The target is a bacterial CarD-like/TRCF RNAP-interacting domain-containing protein.

Target sequence: MFSLFEKVVYPGHGVAQISGIVEKNVAGKTTQFFELKFLNRDMTILIPIDNLISVGIRKLSSDHNINKILKMLAEPVKQTVPELTTSNWNKRNKRYKSELIKGDLNEICKIYKDLLYIAQHKELSFGEKNLLQQTEAIMAQEISIVKGINEQQAIAHLRSLCDNNNNHPCLM

Starting minibinder sequence: SEIKVIIEDPDGFKITVIIRKDDDGRPIIIPLLENVANVDAVYEVKAIDKDGEIYEFEIVVKKQN

Predicted complex (target, then binder):
């Protein structure tokens, strides 16, 4: 279901473009590969076409879906449970890493909001700071490409949406 | 030349990762998955070539239904 020159997301590596199809003999079998060229890195991945779903490659989000993500960022945190600030952070951190790996932008957005909420109440651990920056970078890259803006503009927009939440009682 | 990394997951499948460079010296990464994954997993790959260049990347594997 993927086409040449389509932009796709490779979880953990960001947005790539399908730049070609390459055939190679692998263990005596001719295998077709998509050539994926990453937009923000000088790196190419050749992935067997049959393995795309297995490695979690997905299509670039639609403009509509990005608008939903931006709306979700602007909404107040609806969790009323203090567990985000006081409970099993080891279990929570493990869940966040698992969701980050799956590459679902909706779940990544929820993690970003959770970490910002926690940061209002305590200093984030080194691992939590890294997760915050990773979630921000993932969202910013995809948003920037879908919206046709540079990545710094996307980051500024994300932070502006969350700062407005911090200035409103919705995050409390 | 190329680097070949083999990762065998005791829970279900094998990944062979081939790392080489194009003519401009840019990395080309070729992850070959053998068998269907039974669980969601992440494999961190770290390799060093003969010139001391370090390759670090993650391979995400999603459970097949």

All structures described here, and all gains, losses and neutral effects, are computed rather than measured.

The first variant, I30V+L32Y, alters strand 3 of the starting design, the initial reference. Binder I30 rests against target F33 and L46, and binder L32 against target F33 and P48. The variant ranks about the same and is not kept. Valine preserves the isoleucine's contacts and tyrosine additionally reaches target V26 and T31, but the wider coverage brings no net gain.

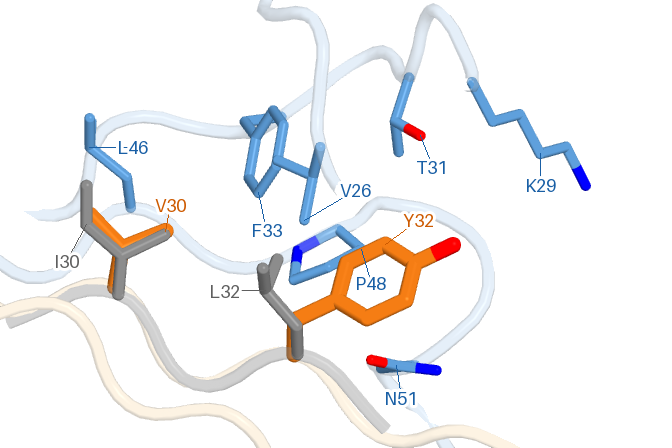
I30V+L32Y near target V26, T31, F33, L46 and P48, with old side chains in gray, new ones in orange and target residues in blue. The close-ups each come from a single predicted structure, whose polar contacts are dashed; the text follows the consensus of the predictions, so the two can differ.

In I29W+Q64T, the replaced isoleucine touches target M43 and forms backbone hydrogen bonds with target T44 and L46, while the loop glutamine hydrogen-bonds to target S54. Predicted affinity is far lower. No reliable complex is obtained, possibly because tryptophan crowds the paired strands, though the loop change may contribute.

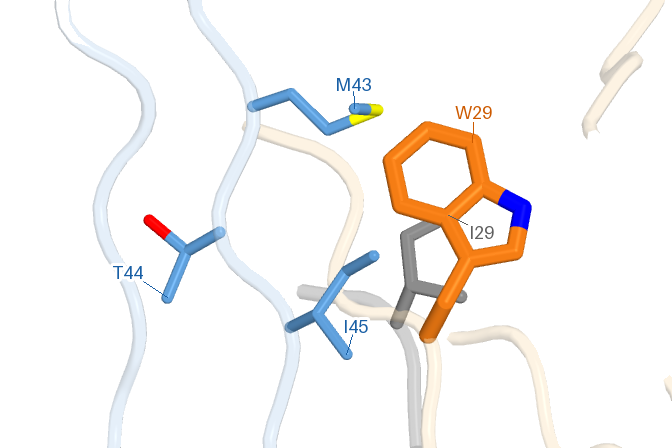
I29W beside target M43, T44 and I45.

P31F+L33H changes two strand 3 residues that contact target I45 and V55, respectively. The calculation strongly disfavors the pair and cannot place the binder with confidence. Either a bulky ring at binder position 31 or greater polarity at 33 could be responsible.

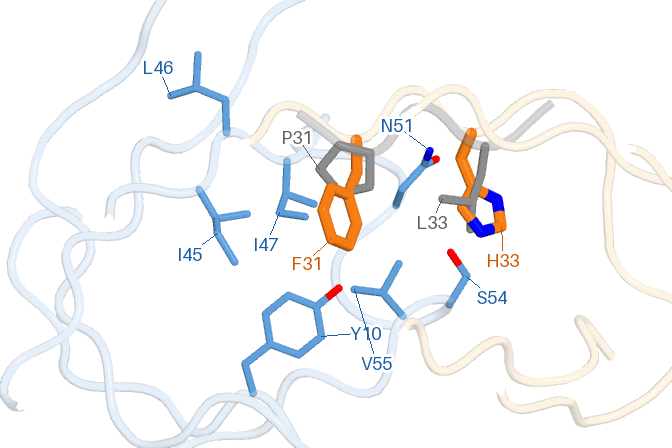
P31F+L33H with target I45, I47, N51 and V55.

P31D alone replaces the proline lying against target I45. It ranks far worse, with no well-defined binding mode. A carboxylate is costly to remove from water, and this nonpolar surface probably offers little compensation.

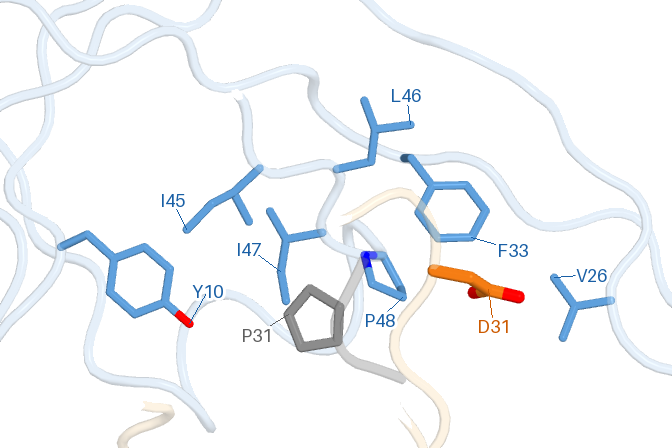
P31D overlaid on the reference pose, near target I45, L46 and I47.

I28P+P31L replaces the same proline along with binder I28, which leans on target L46. The combination is predicted to impair binding severely, and the binder's position becomes uncertain. Proline at 28 may distort strand 3, but the two effects are not separated.

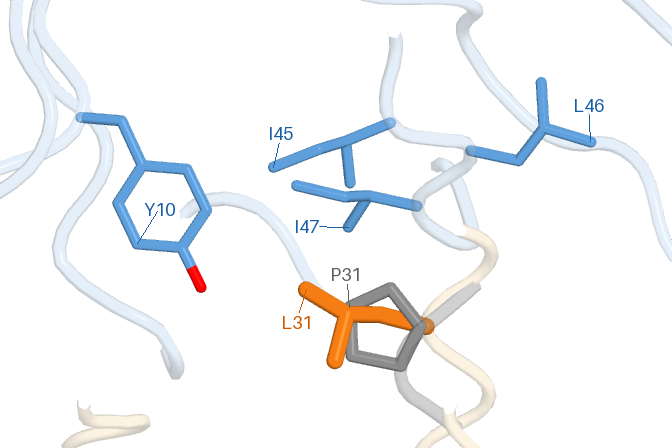
P31L next to target Y10, I45, L46 and I47.

L32P removes the strand 3 leucine that meets target F33 and P48. Predicted affinity is much lower, and no dependable pose emerges. Proline lacks an amide hydrogen and restricts the backbone, so it likely disturbs the strand that pairs with the target.

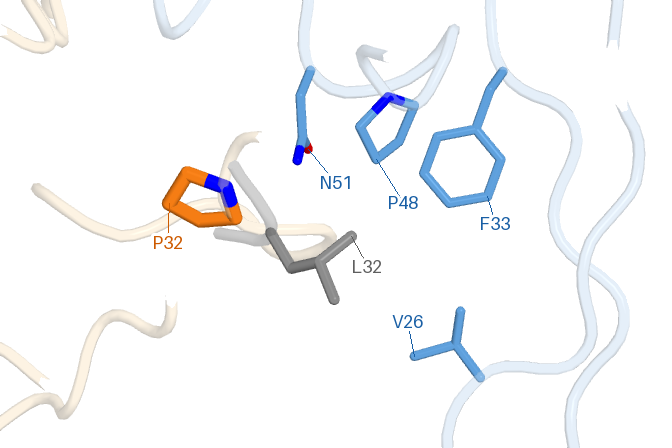
L32P superimposed on the reference pose, with target V26, F33 and P48.

L33A+Q64R affects the binder's contacts with target V55, from strand 3, and target S54, from the terminal loop. This variant ranks far worse. Its docking is unresolved; alanine may be too small to maintain the nonpolar contact, and arginine may not reproduce the glutamine's hydrogen bond.

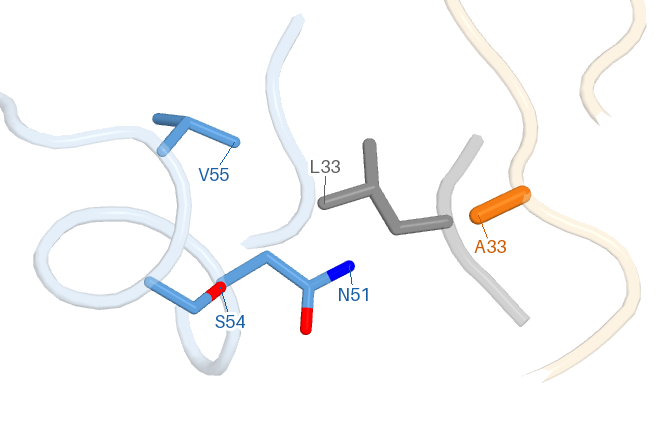
L33A near target N51, S54 and V55.

R20F+I30D replaces a strand 2 arginine close to the like-charged target K24, and the isoleucine covering target F33 and L46. It is heavily disfavored by the calculation, which finds no convincing complex. Placing a charge on that hydrophobic patch plausibly outweighs any relief of repulsion.

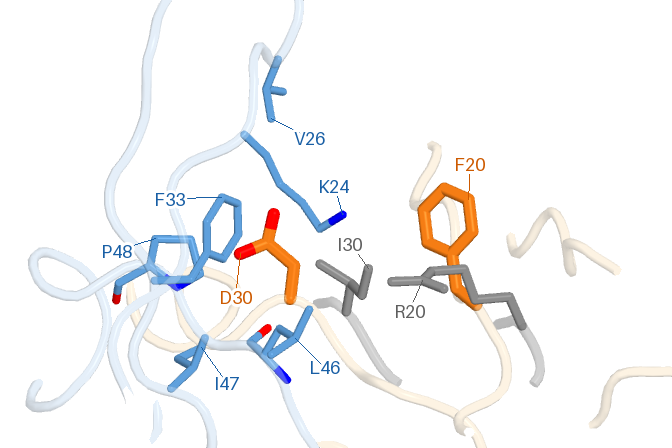
R20F+I30D laid onto the reference pose, near target K24, F33 and L46.

L32F+K62M changes the leucine at target F33 and P48 together with a loop lysine. Binder K62 touches target G56 and K102 and hydrogen-bonds to the backbones of target S54 and K102. The variant ranks worse. Phenylalanine retains only the P48 contact, while methionine keeps the backbone bond to S54 but loses the bond to K102. Either loss could explain the decline.

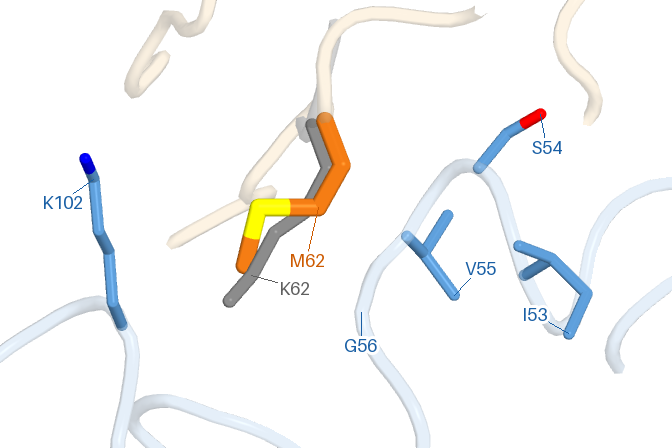
K62M with target S54, G56 and K102.

I28L+K62E reverses the charge of that lysine and reshapes the side chain on target L46. Predicted affinity is far lower, and the model settles on no trustworthy arrangement. Glutamate cannot donate the lysine's hydrogen bond, and leucine favors strands less than isoleucine does, so both may matter.

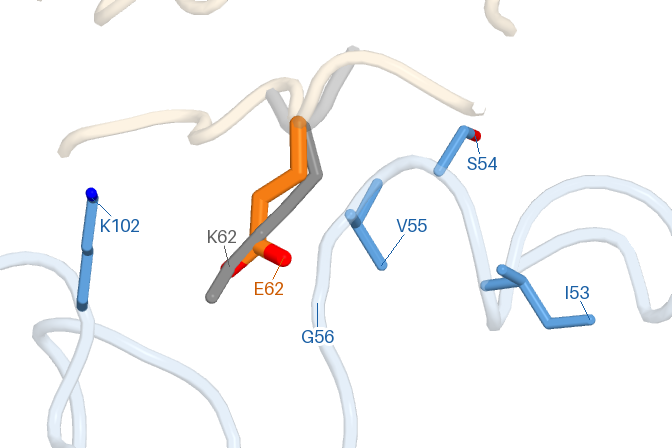
K62E beside target S54, G56 and K102.

I28W changes only the strand 3 residue resting on target L46. It is predicted to impair binding greatly. With no credible pose to inspect, one possible explanation is that the indole is too large for this site. The starting design is still the reference.

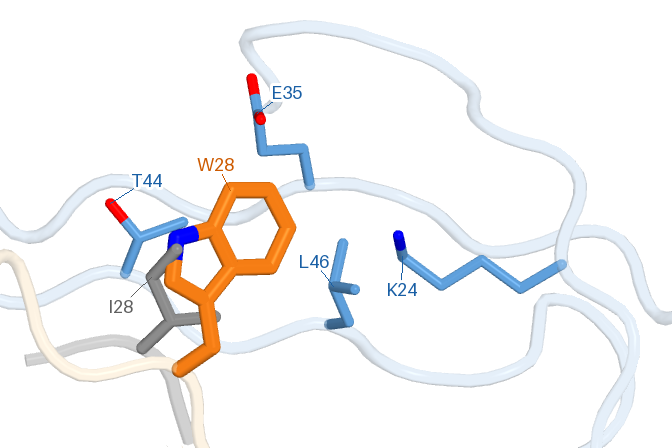
I28W among target K24, E35, T44 and L46.

V60P substitutes a strand 5 valine that contacts target P11 and I101. It ranks better and becomes the reference. Proline keeps both contacts and adds target Y10 and V55, suggesting that its compact ring fits this largely nonpolar site. Elsewhere, binder E56 gains a backbone hydrogen bond to target R41, binder L33 shifts from target V55 to N51, and binder L32 leaves target F33 and P48.

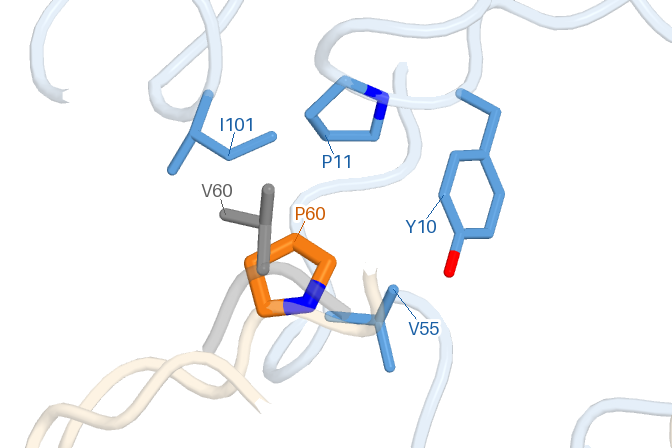
V60P with target Y10, P11, V55 and I101.

R20K+P31R alters the arginine near target K24 and the proline that now touches target I45 and I47. The calculation disfavors it by a wide margin. Lysine leaves the like-charge pairing in place. Binder R31 contacts target I45 and forms a backbone hydrogen bond with target L46, but its charge is probably ill suited to these hydrophobic surroundings.

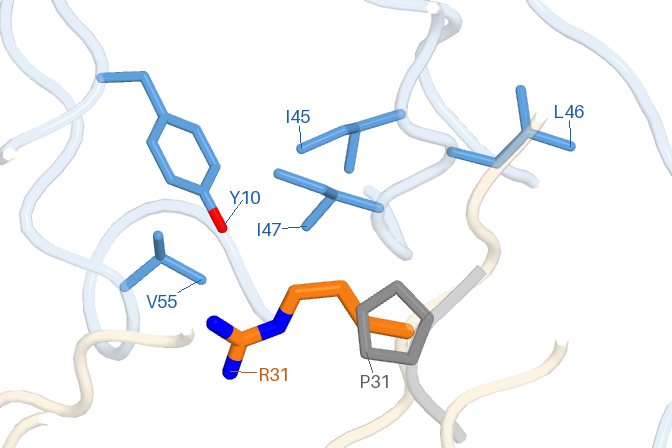
P31R near target Y10, I45, L46 and I47.

L33V+F57L shrinks two binder side chains: L33 touches target P48 and N51, and F57 on strand 5 lies among target Y10, H13, F38, R41, M43 and I45. Predicted affinity is much lower. Valine makes no consistent contact and leucine retains only target H13, so lost packing at one or both sites is the likely cause.

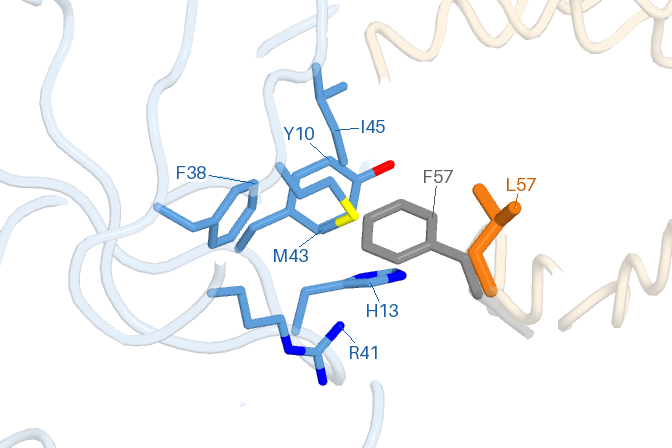
F57L among target Y10, H13, F38, R41, M43 and I45.

P27I+E34I modifies strand 3, where binder P27 touches target M43 and pairs with the backbone of target T44, and binder E34 only grazes target V26. The variant ranks far worse and cannot be docked reliably. The proline may help shape the strand, but the contacts do not establish a cause.

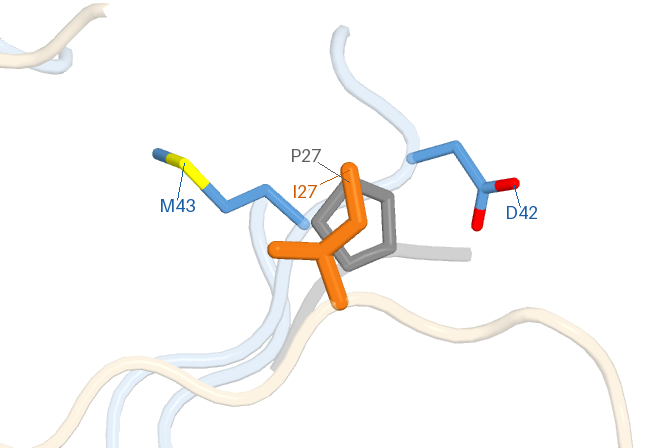
P27I beside target D42 and M43.

R26H+I28Q replaces strand 3 residues lying against target D42 and L46, respectively. A large impairment of binding is predicted. Both contacts persist, but mostly neutral histidine is presumably a poorer partner for aspartate, as is polar glutamine for leucine. Binder P27 also loses touch with target M43.

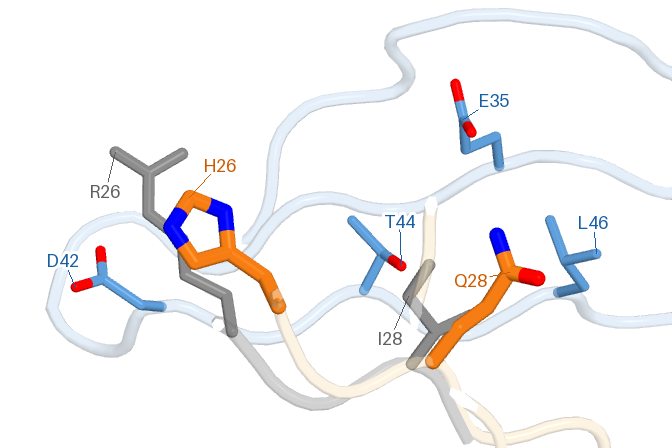
R26H+I28Q with target D42, T44 and L46.

L33F+E58R changes the leucine at target P48 and N51, and a strand 5 glutamate that hydrogen-bonds to target H13 and, through its backbone, to target Y10 and H13. Predicted affinity is higher, and both substitutions join V60P in the reference. Binder F33 extends to target V55, while binder R58 keeps the backbone bonds and reaches target I101. Either addition could account for the gain, which comes although binder F57 loses target Y10 and F38.

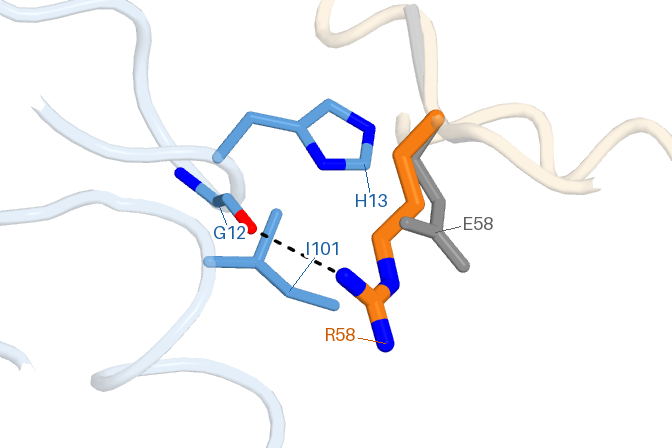
E58R near target G12, H13 and I101.

L32W+E56Y replaces the leucine now against target V26 and F33, and the strand 5 glutamate whose backbone bonds to target R41. Predicted affinity is essentially unchanged, so the reference stands. Tryptophan adds target T31 and P48, and tyrosine preserves the backbone bond. As in the L32Y variant, extra aromatic coverage yields no evident benefit.

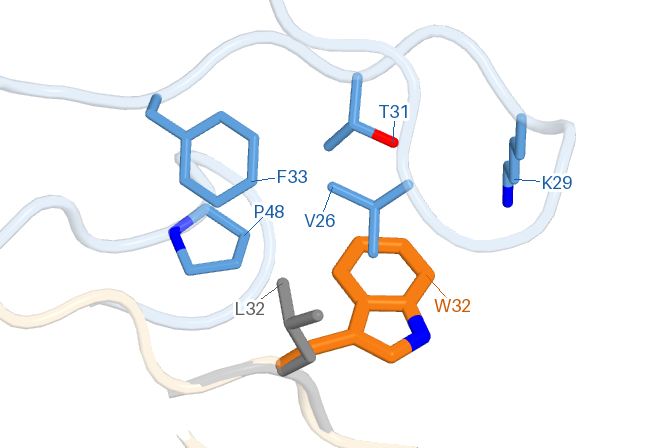
L32W with target V26, T31, F33 and P48.

P31L+R58N exchanges the proline on target I45 and I47, and the arginine that touches target I101. The calculation favors this variant, which becomes the reference. Binder L31 keeps target I45 and adds a backbone hydrogen bond with target L46; binder N58 retains its backbone bonds and rests on target H13. Binder I30 gains target K24, while binder I28 loses target L46. Leucine may extend the strand pairing without the charge of arginine at 31, although neither substitution is isolated. Its acceptance here suggests that I28P, or the different background, caused the loss in I28P+P31L.

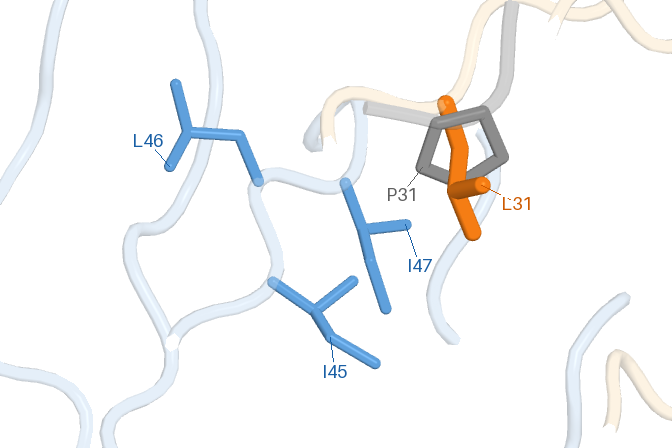
P31L beside target I45, L46 and I47.

The best design overall carries P31L+L33F+E58N+V60P and ranks far better than the start, with a confidently predicted interface.

Final sequence: SEIKVIIEDPDGFKITVIIRKDDDGRPIIILLFENVANVDAVYEVKAIDKDGEIYEFNIPVKKQN

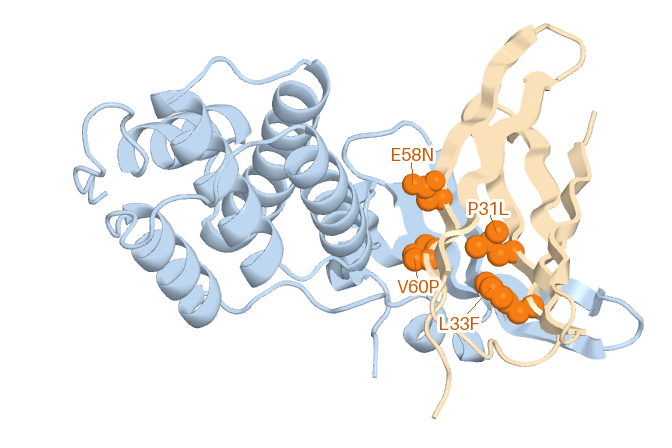
The final complex, with the target in pale blue, the binder in pale orange and side chains that differ from the start as orange spheres.

The predictions favor a binder whose strand 3 pairs with the backbone of target T44 and L46 through positions 27, 29 and 31. Hydrophobic side chains suit this strand: binder I29 and L31 at target I45, binder I30 and L32 at target F33, and binder F33 across target P48, N51 and V55. Binder R26 supplies a salt bridge to target D42. On strand 5, the favored design has an aromatic residue at 57, backbone hydrogen bonds from 56 and 58, and proline at 60, the only individually isolated gain. Binder K62 holds the following loop against the backbone of target S54.

The calculations argue against aspartate at binder position 31, proline at 32 and tryptophan at 28. With less certainty, because the substitutions come in pairs, they also disfavor charge at 30, arginine at 31, smaller side chains at 33 or 57, and replacement of binder R26, P27, I28, I29 or K62. Larger aromatic residues at 32 offer no predicted advantage.